# Nanobody design against a DUF961 domain-containing protein

The site on this DUF961 domain-containing protein posed a mixed chemical problem. Its β-strands carried acidic, basic and aliphatic side chains close together, next to a glycine-containing loop. A nanobody had to cover the nonpolar surface while finding partners for the charges and backbone groups that it shielded from water.

Target sequence: MELKFVVPDMAETFGKLSYAGEGEILTEGYGRNTTVIGRSYHLYSSKQRADDIEVVVAAEAGEKDFDQDQPLKAVNPHLVAKGYEIENRGFTDYVLYVDDLVKE

Starting nanobody: EVQLVESGGGLVQAGGSLRLFCAASGFTFSDYPMSWLRQAPGKRREWVALILAGGSTYTADSVKDRFTISRDNAKNTVSLQMNSLKPEDTAIYFCARHSPSIMKFVGRDADYWGQGTQVTVSS

In silico complex, binder last:
Amino acid sequence: MELKFVVPDMAETFGKLSYAGEGEILTEGYGRNTTVIGRSYHLYSSKQRADDIEVVVAAEAGEKDFDQDQPLKAVNPHLVAKGYEIENRGFTDYVLYVDDLVKE
Amino acid sequence: EVQLVESGGGLVQAGGSLRLFCAASGFTFSDYPMSWLRQAPGKRREWVALILAGGSTYTADSVKDRFTISRDNAKNTVSLQMNSLKPEDTAIYFCARHSPSIMKFVGRDADYWGQGTQVTVSS
Repeated sequence: MELKFVVPDMAETFGKLSYAGEGEILTEGYGRNTTVIGRSYHLYSSKQRADDIEVVVAAEAGEKDFDQDQPLKAVNPHLVAKGYEIENRGFTDYVLYVDDLVKE
Repeated sequence: EVQLVESGGGLVQAGGSLRLFCAASGFTFSDYPMSWLRQAPGKRREWVALILAGGSTYTADSVKDRFTISRDNAKNTVSLQMNSLKPEDTAIYFCARHSPSIMKFVGRDADYWGQGTQVTVSS
């Protein structure tokens, strides 16, 4: 069995969320089979105050346009492991992937 | 031997327009998604626009309705039309090839980009 994602306790982990800025497009696939699967956004967390967090919103939810500091709620959040490599060393990032971000 | 060469940058007044060009060589251009990235002084490189091999386009919210990415597969070029320029658009602009992988962020995970072309927007 392969675990594809983890469902976090959003309130305990991040507390209150608010809009901090736009991020990037996330894609998957190769060459002509490349598809857009989401768009990321930066959020402030009341519990992770030293740095903003990055959340990927599923492409099906469309583009989001929030004012700075708009309080937000994440819909169906889950953490997905994303591997990467620096100078022949493997590392794992966790991507917080959500079905949507909505005003709170 | 992948090469991406940007051109078309310069100094322009706020509200003006520029068109950037990128000449690509050393790979099968029509098979790859391409993007424009930018980096302002003291800031991280950020994604601006993406065009998929099939022609679908995506733009960052900060430049939506002002910037348009396009490609010409016959000439191996990708272009960025920039309208209604603002001082905050001042940056070095890079043409980038989107690397194939299982999951990739367009900007930070790009595998090749050129030397860049400077765009300066005066107020």

All structures and binding effects described here were predicted by computation, and none was measured at the bench. Residues are numbered sequentially along each chain, without an antibody numbering scheme. Every replacement was in the binder, and each mutant was compared with the parent sequence, meaning the best design up to that point.

## CDR3 along the target's strands

The first mutant was S101Q/G107H/R108E. Binder Ser101 had shared a backbone hydrogen bond with target Gly29, while Gly107 and Arg108 both bonded to target Glu24. The arginine also formed salt bridges with target Glu24 and Glu54. This mutant was predicted to bind more weakly, and it could not be placed reliably on the target. Putting a carboxylate beside two glutamates was a plausible cause, although the other replacements may have contributed.

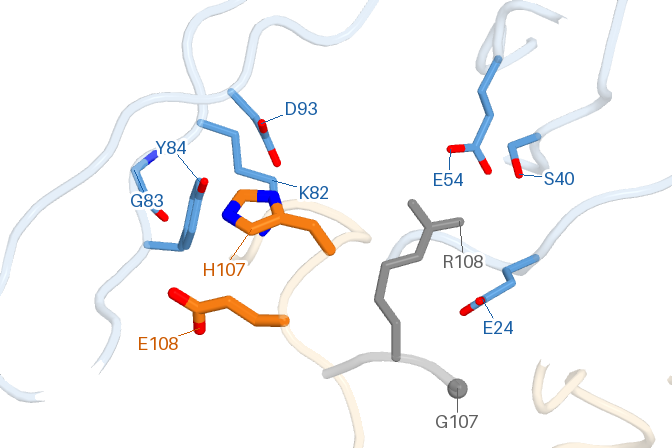
R108E and G107H laid onto the parent's pose near target Glu24, Glu54 and Lys82, with old side chains in gray, new ones in orange and target residues in blue. Throughout, dashed lines are the polar contacts of just the one model drawn; the text follows the consensus of the predictions, so the two can differ.

T59G/F105D/G107N altered binder Thr59 and Gly107, which made backbone hydrogen bonds to target Arg39 and Glu24, respectively. It also replaced Phe105, whose ring lay against target Glu24, Leu26, Val56 and Lys82. Weaker binding was predicted, with no dependable model of the complex. Aspartate probably suited the ring's partly nonpolar site poorly, but its effect was not isolated.

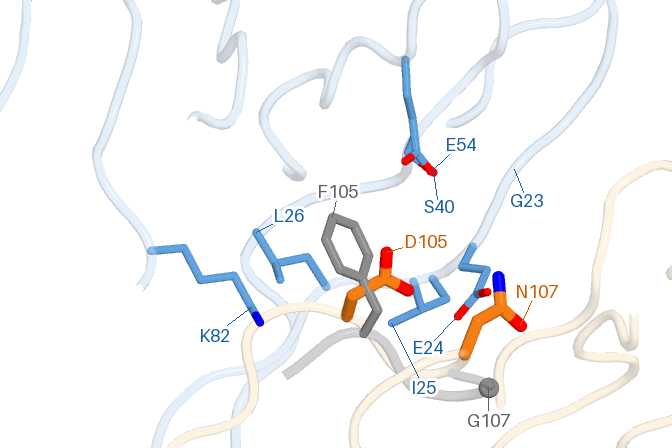
F105D and G107N on the parent's pose, with target Glu24, Leu26 and Lys82.

## The target's Gly29–Thr34 loop and its neighboring strand

P33N/P100L exchanged two binder prolines: Pro33 in CDR1, which rested on target Thr34, and Pro100 in CDR3, which rested on target Tyr30. The mutant was predicted to bind more weakly, and its pose was uncertain. Proline restricts the backbone, so the replacements may have loosened the binding loops.

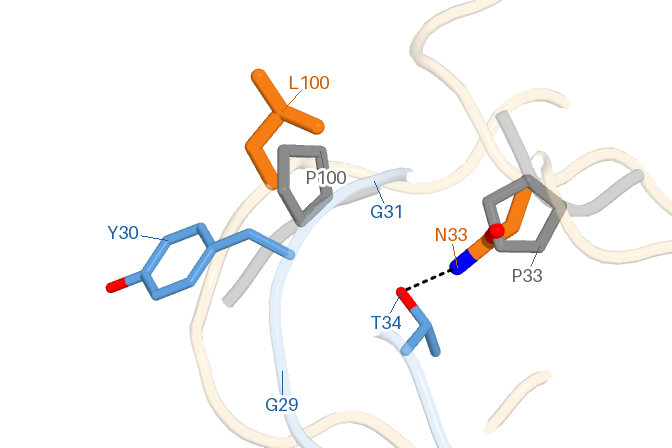
P33N and P100L near target Tyr30 and Thr34.

P33N alone changed only the proline touching target Thr34. It too was predicted to weaken binding. No trustworthy contacts were available to explain why, but in this background the loss did not require P100L.

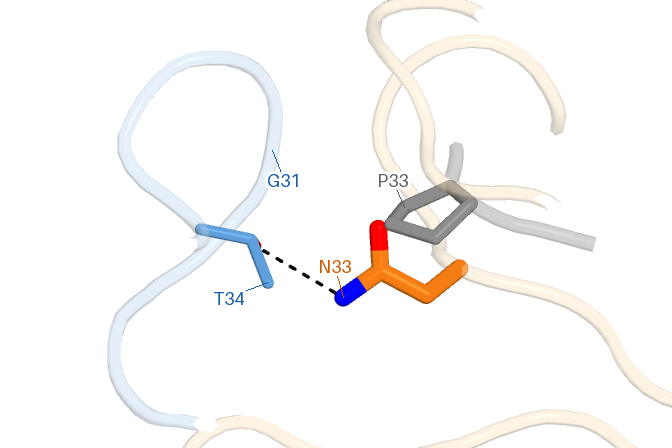
P33N beside target Gly31 and Thr34.

In A53E/M103W/G107R, the affected binder residues were Ala53, against target Arg32; Met103, against target Leu26 and Lys82; and Gly107, bonded to target Glu24. The prediction was for weaker binding, without a settled pose. Both new charges might seem complementary to the nearby target residues, but all three replacements added bulk that may not have fitted.

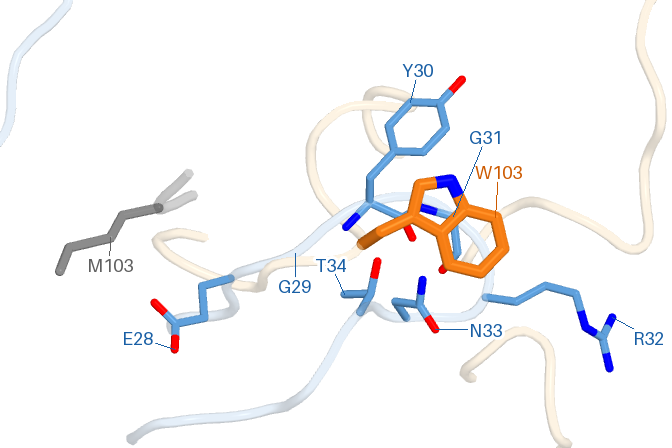
M103W laid onto the parent's pose, with the target segment from Glu28 to Thr34.

P33N/P100L/V106A combined the replacements of the prolines touching target Thr34 and Tyr30 with a smaller side chain at binder position 106. Val106 had leaned on target Ile25 and paired with its backbone. This mutant was predicted to bind more tightly and became the parent sequence.

Binder Ala106 kept both interactions with target Ile25 and added a backbone hydrogen bond to target Glu24. The new Asn33 hydrogen-bonded to target Thr34, whereas Leu100 only grazed target Tyr30. Elsewhere, binder Leu50 and Ala53 gained contact with target Ile25 and Gly31, respectively, although binder Asp31 lost its backbone bond to target Arg32 and binder Glu46 approached the like-charged target Glu22. Since P33N/P100L had fared worse without it, V106A made the difference in this background, perhaps because a smaller side chain let CDR3 settle against the strand.

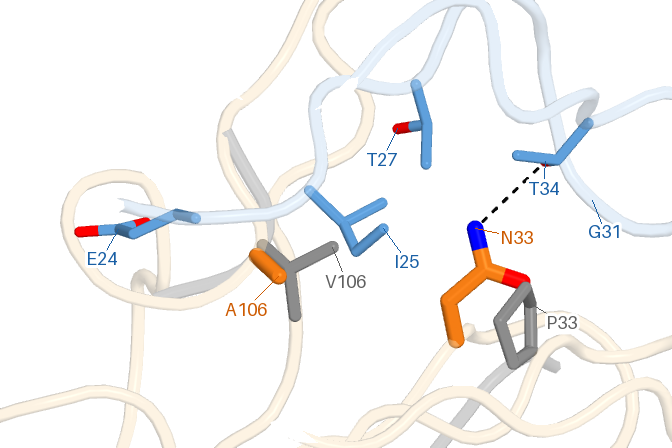
V106A and P33N with target Glu24, Ile25 and Thr34.

N33S/L52G/G107R shortened binder Asn33 and Leu52, both in contact with target Thr34, and enlarged the glycine bonded to target Glu24. Predicted binding was far weaker than for the new parent sequence, and no reliable pose emerged. Either lost packing around the threonine or crowding at binder position 107 could have been responsible.

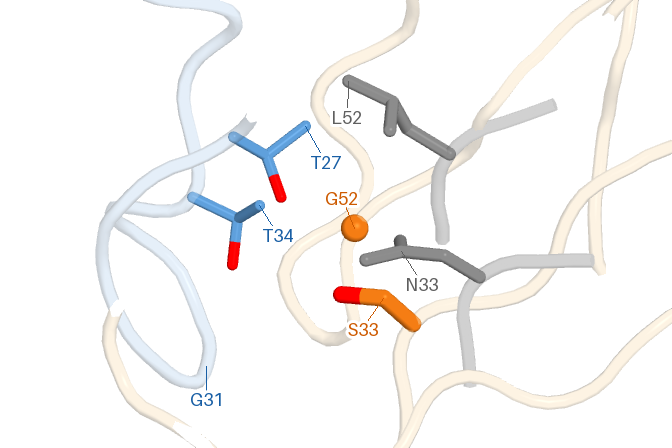
N33S and L52G near target Thr27, Gly31 and Thr34.

## The surface around target Leu26 and Val56

K104L/F105L put leucine at adjacent CDR3 positions. Binder Lys104 had paired with the backbone of target Thr27 and hydrogen-bonded to that of Gly29, while Phe105 covered target Glu24, Leu26, Val56 and Lys82. The mutant was predicted to bind far more weakly. Its contacts were uncertain, and this comparison could not separate the two replacements.

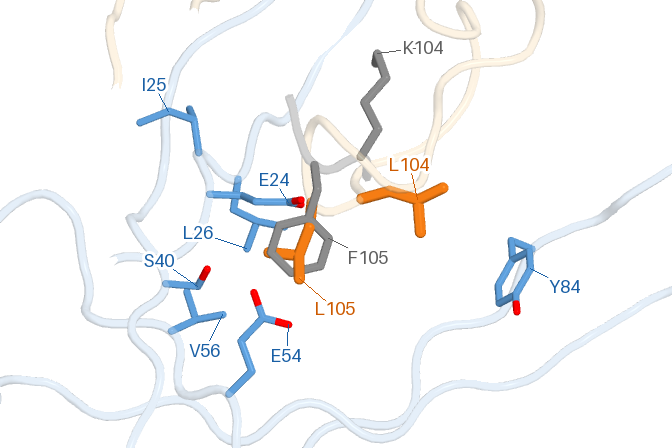
F105L and K104L with target Glu24, Leu26 and Val56.

I102G/K104L/F105L made the same two changes and also removed the side chain of binder Ile102, a residue that touched target Tyr30 and shared a backbone bond with target Gly29. Much weaker binding was again predicted, with no clear pose. Whatever flexibility glycine added did not offset the two leucines.

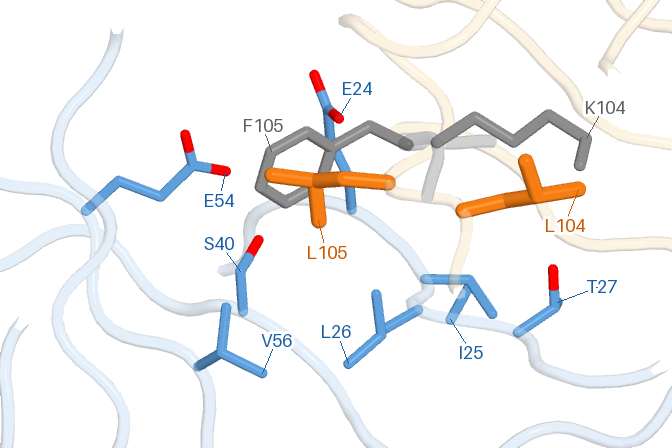
F105L and K104L near target Leu26, Thr27 and Val56.

K104E/F105L reversed the charge of the binder residue beside target Thr27 and Gly29, and again replaced the ring over target Leu26. It was predicted to bind far more weakly and could not be positioned with confidence. Similar results with nonpolar and acidic residues at position 104 cast suspicion on the shared F105L.

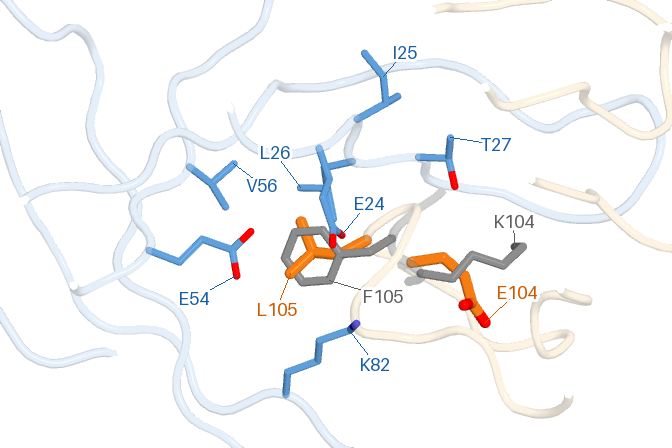
F105L and K104E with target Leu26, Thr27 and Lys82.

F105L by itself changed only the ring lying on target Glu24, Leu26, Val56 and Lys82. That sufficed to make predicted binding far weaker, so the preceding losses said little about position 104. Although no reliable complex was obtained, the result suggested that hydrophobicity alone was insufficient. A broad, flat ring could probably span the aliphatic residues and the carbon stems of the charged ones better than a short, branched chain.

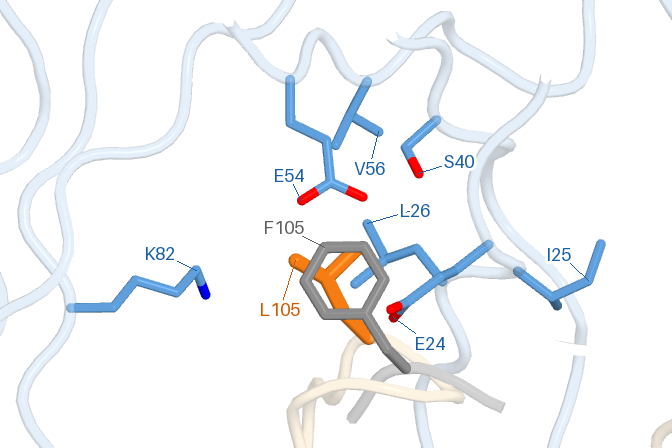
F105L among target Glu24, Leu26, Val56 and Lys82.

N33D/I102L/F105G changed the binder's asparagine on target Thr34, its isoleucine on target Tyr30 and its phenylalanine over target Leu26 and Val56. This combination was predicted to bind far more weakly, and its placement remained unresolved. Removing the ring was the likeliest cause given F105L, leaving the other two replacements hard to judge.

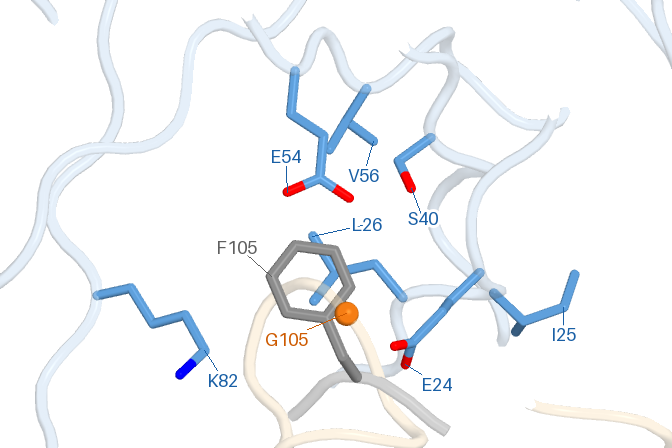
F105G laid onto the parent's pose near target Leu26, Val56 and Lys82.

With K104L/F105L/G107A, the changes opposite target Thr27 and Leu26 were joined by a methyl group on the glycine bonded to target Glu24. Binding was computed to be much weaker, without a credible pose. Alanine evidently did not compensate for the missing ring.

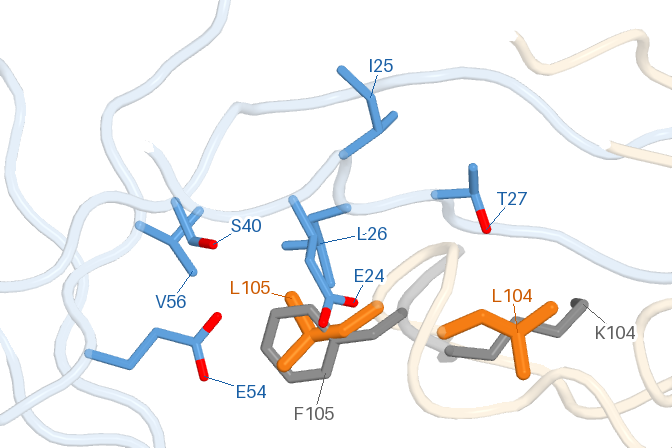
F105L and K104L beside target Ile25, Leu26 and Thr27.

L52V/F105L/R108K kept the broad chemical class of each binder residue. Leu52 had touched target Thr34, Phe105 had covered the patch around target Leu26, and Arg108 had bridged target Glu24 and Glu54. The mutant was predicted to bind far more weakly. No firm contacts could be assigned, and F105L alone could have accounted for the loss.

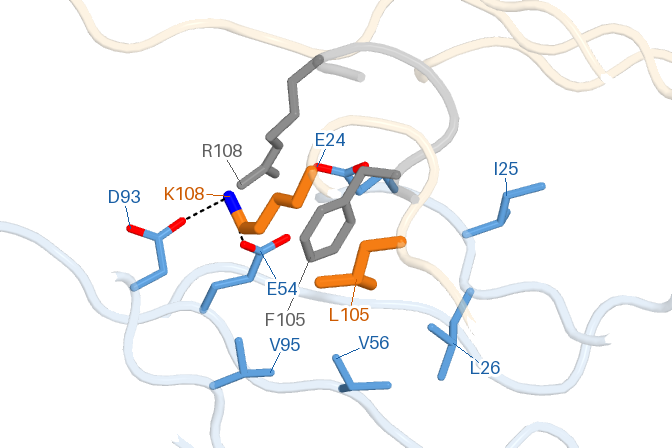
F105L and R108K with target Glu24, Leu26, Glu54 and Val56.

## The target's loop and the region of Glu24

S30W/G54Y introduced large aromatic residues at binder Ser30 and Gly54, each of which had only brushed target Arg32. Far weaker binding was predicted, and the pose was poorly defined. Aromatic rings can stack on arginine, but here they may have lacked room, or the loss of glycine may have distorted CDR2.

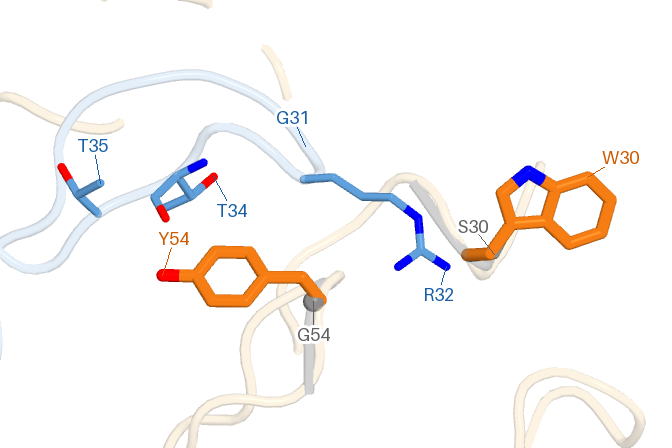
S30W and G54Y on the parent's pose near target Gly31, Arg32 and Thr34.

I102Y placed an aromatic ring where binder Ile102 had touched target Tyr30 and bonded to the backbone of target Gly29. The mutant was predicted to bind more tightly and was carried forward as the parent sequence. Tyr102 preserved the backbone bond and lay across target Glu28, Gly29 and Tyr30, while binder Glu46 no longer sat close to target Glu22. Broader coverage of the loop or reduced repulsion could have explained the gain.

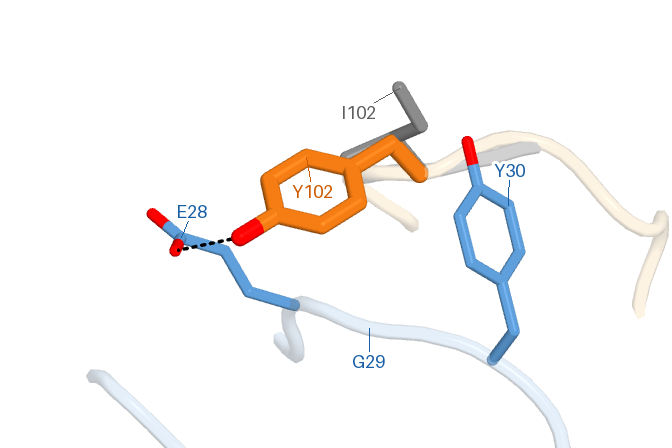
I102Y with target Glu28, Gly29 and Tyr30.

G107E added an acidic side chain to the binder residue whose backbone bonded to target Glu24. Predicted binding became far weaker. The hydrogen bond survived, but the new carboxylate lay near that of target Glu24. Binder Asp61 and Ser62 each lost a hydrogen bond to target Glu22, and binder Ala106 lost its packing against target Ile25. Added bulk, aggravated here by charge repulsion, probably disturbed the fit along the strand.

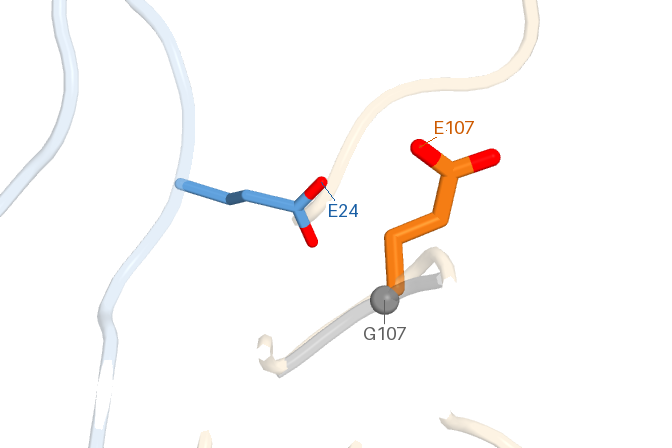
G107E beside target Glu24.

L50M/Y102G replaced binder Leu50, which touched target Ile25, and removed the tyrosine ring lying across target Glu28, Gly29 and Tyr30. Tighter binding was predicted, making this the next parent sequence. Met50 reached both Ile25 and Thr27 of the target, and Gly102 retained the backbone bond to target Gly29. Binder Leu100 and Ser101 now rested on target Tyr30, and Leu100 gained a backbone bond with target Gly31. In exchange, binder Ala53 lost contact with target Gly31, and binder Lys104 lost its bond to target Gly29.

The ring at position 102 was therefore dispensable in this setting. Tyrosine may have covered the target's loop directly, whereas glycine may have let its neighbors do so. Neither replacement was tested alone, however, so the gain belonged to the pair.

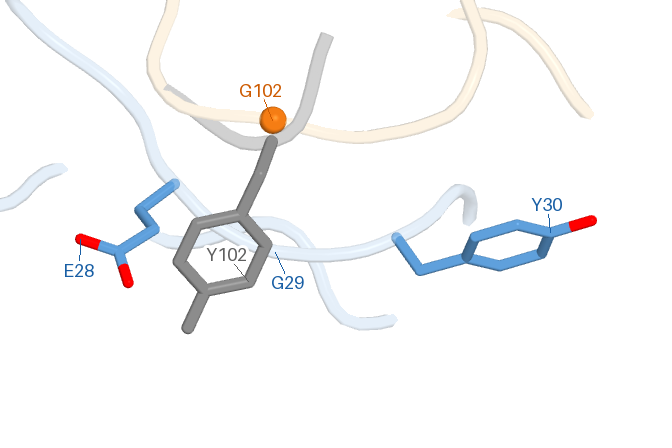
Y102G with target Glu28, Gly29 and Tyr30.

S30Y/G107I/R108K changed binder Ser30, at the fringe of target Arg32, along with Gly107 and Arg108. Both of the latter bonded to target Glu24, and the arginine also formed a salt bridge with target Glu54. The mutant was predicted to bind far more weakly.

The binder's new tyrosine nevertheless packed against and hydrogen-bonded to target Arg32, Ile107 added contact with target Glu24, and Lys108 kept the arginine's interactions. Binder Trp47 also reached target Arg39. These contacts did not readily explain the outcome. One clue was that binder Ala106 again lost its packing on target Ile25, as with G107E, suggesting that a side chain at position 107 displaced this stretch of CDR3.

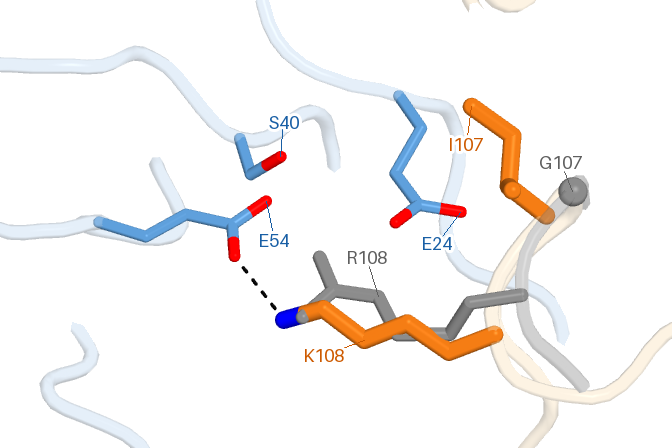
R108K and G107I near target Glu24, Ser40 and Glu54.

## The interface as a whole

The highest-ranked design was the L50M/Y102G mutant, which differed from the starting nanobody by P33N/L50M/P100L/I102G/V106A. It was predicted to bind far more tightly than the start, and its interface was modelled with confidence.

Final sequence: EVQLVESGGGLVQAGGSLRLFCAASGFTFSDYNMSWLRQAPGKRREWVAMILAGGSTYTADSVKDRFTISRDNAKNTVSLQMNSLKPEDTAIYFCARHSLSGMKFAGRDADYWGQGTQVTVSS

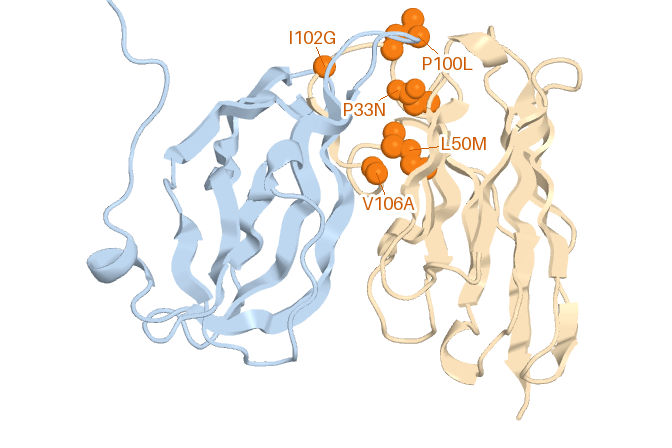
The whole final complex, with the target in pale blue, the binder in pale orange and the side chains that differ from the start as orange spheres.

The predictions favored a CDR3 that followed the target's backbone, with binder residues 100, 102, 104 and 106 hydrogen-bonded to target Gly31, Gly29, Thr27 and Ile25, respectively. Around that pairing, binder Trp47, Met50 and Tyr58 gathered on target Ile25, and binder Asn33 and Leu52 held target Thr34. Salt bridges joined binder Lys64, Arg108 and Asp109 to target Glu63, Glu54 and Lys82, respectively, although their individual worth was not tested.

The clearest predicted preferences in the binder were for phenylalanine at 105, spread over target Leu26, Val56, Lys82 and Val95, followed by a small alanine at 106 and glycine at 107. Position 102 was more permissive, accepting tyrosine or, alongside Met50, glycine, with its backbone bond intact in both cases. The predictions argued against shrinking the ring at 105 or adding a side chain at 107, though only glutamate was tested alone there. More tentatively, they disfavored an acid at 108 and the combination of bulky aromatics at 30 and 54.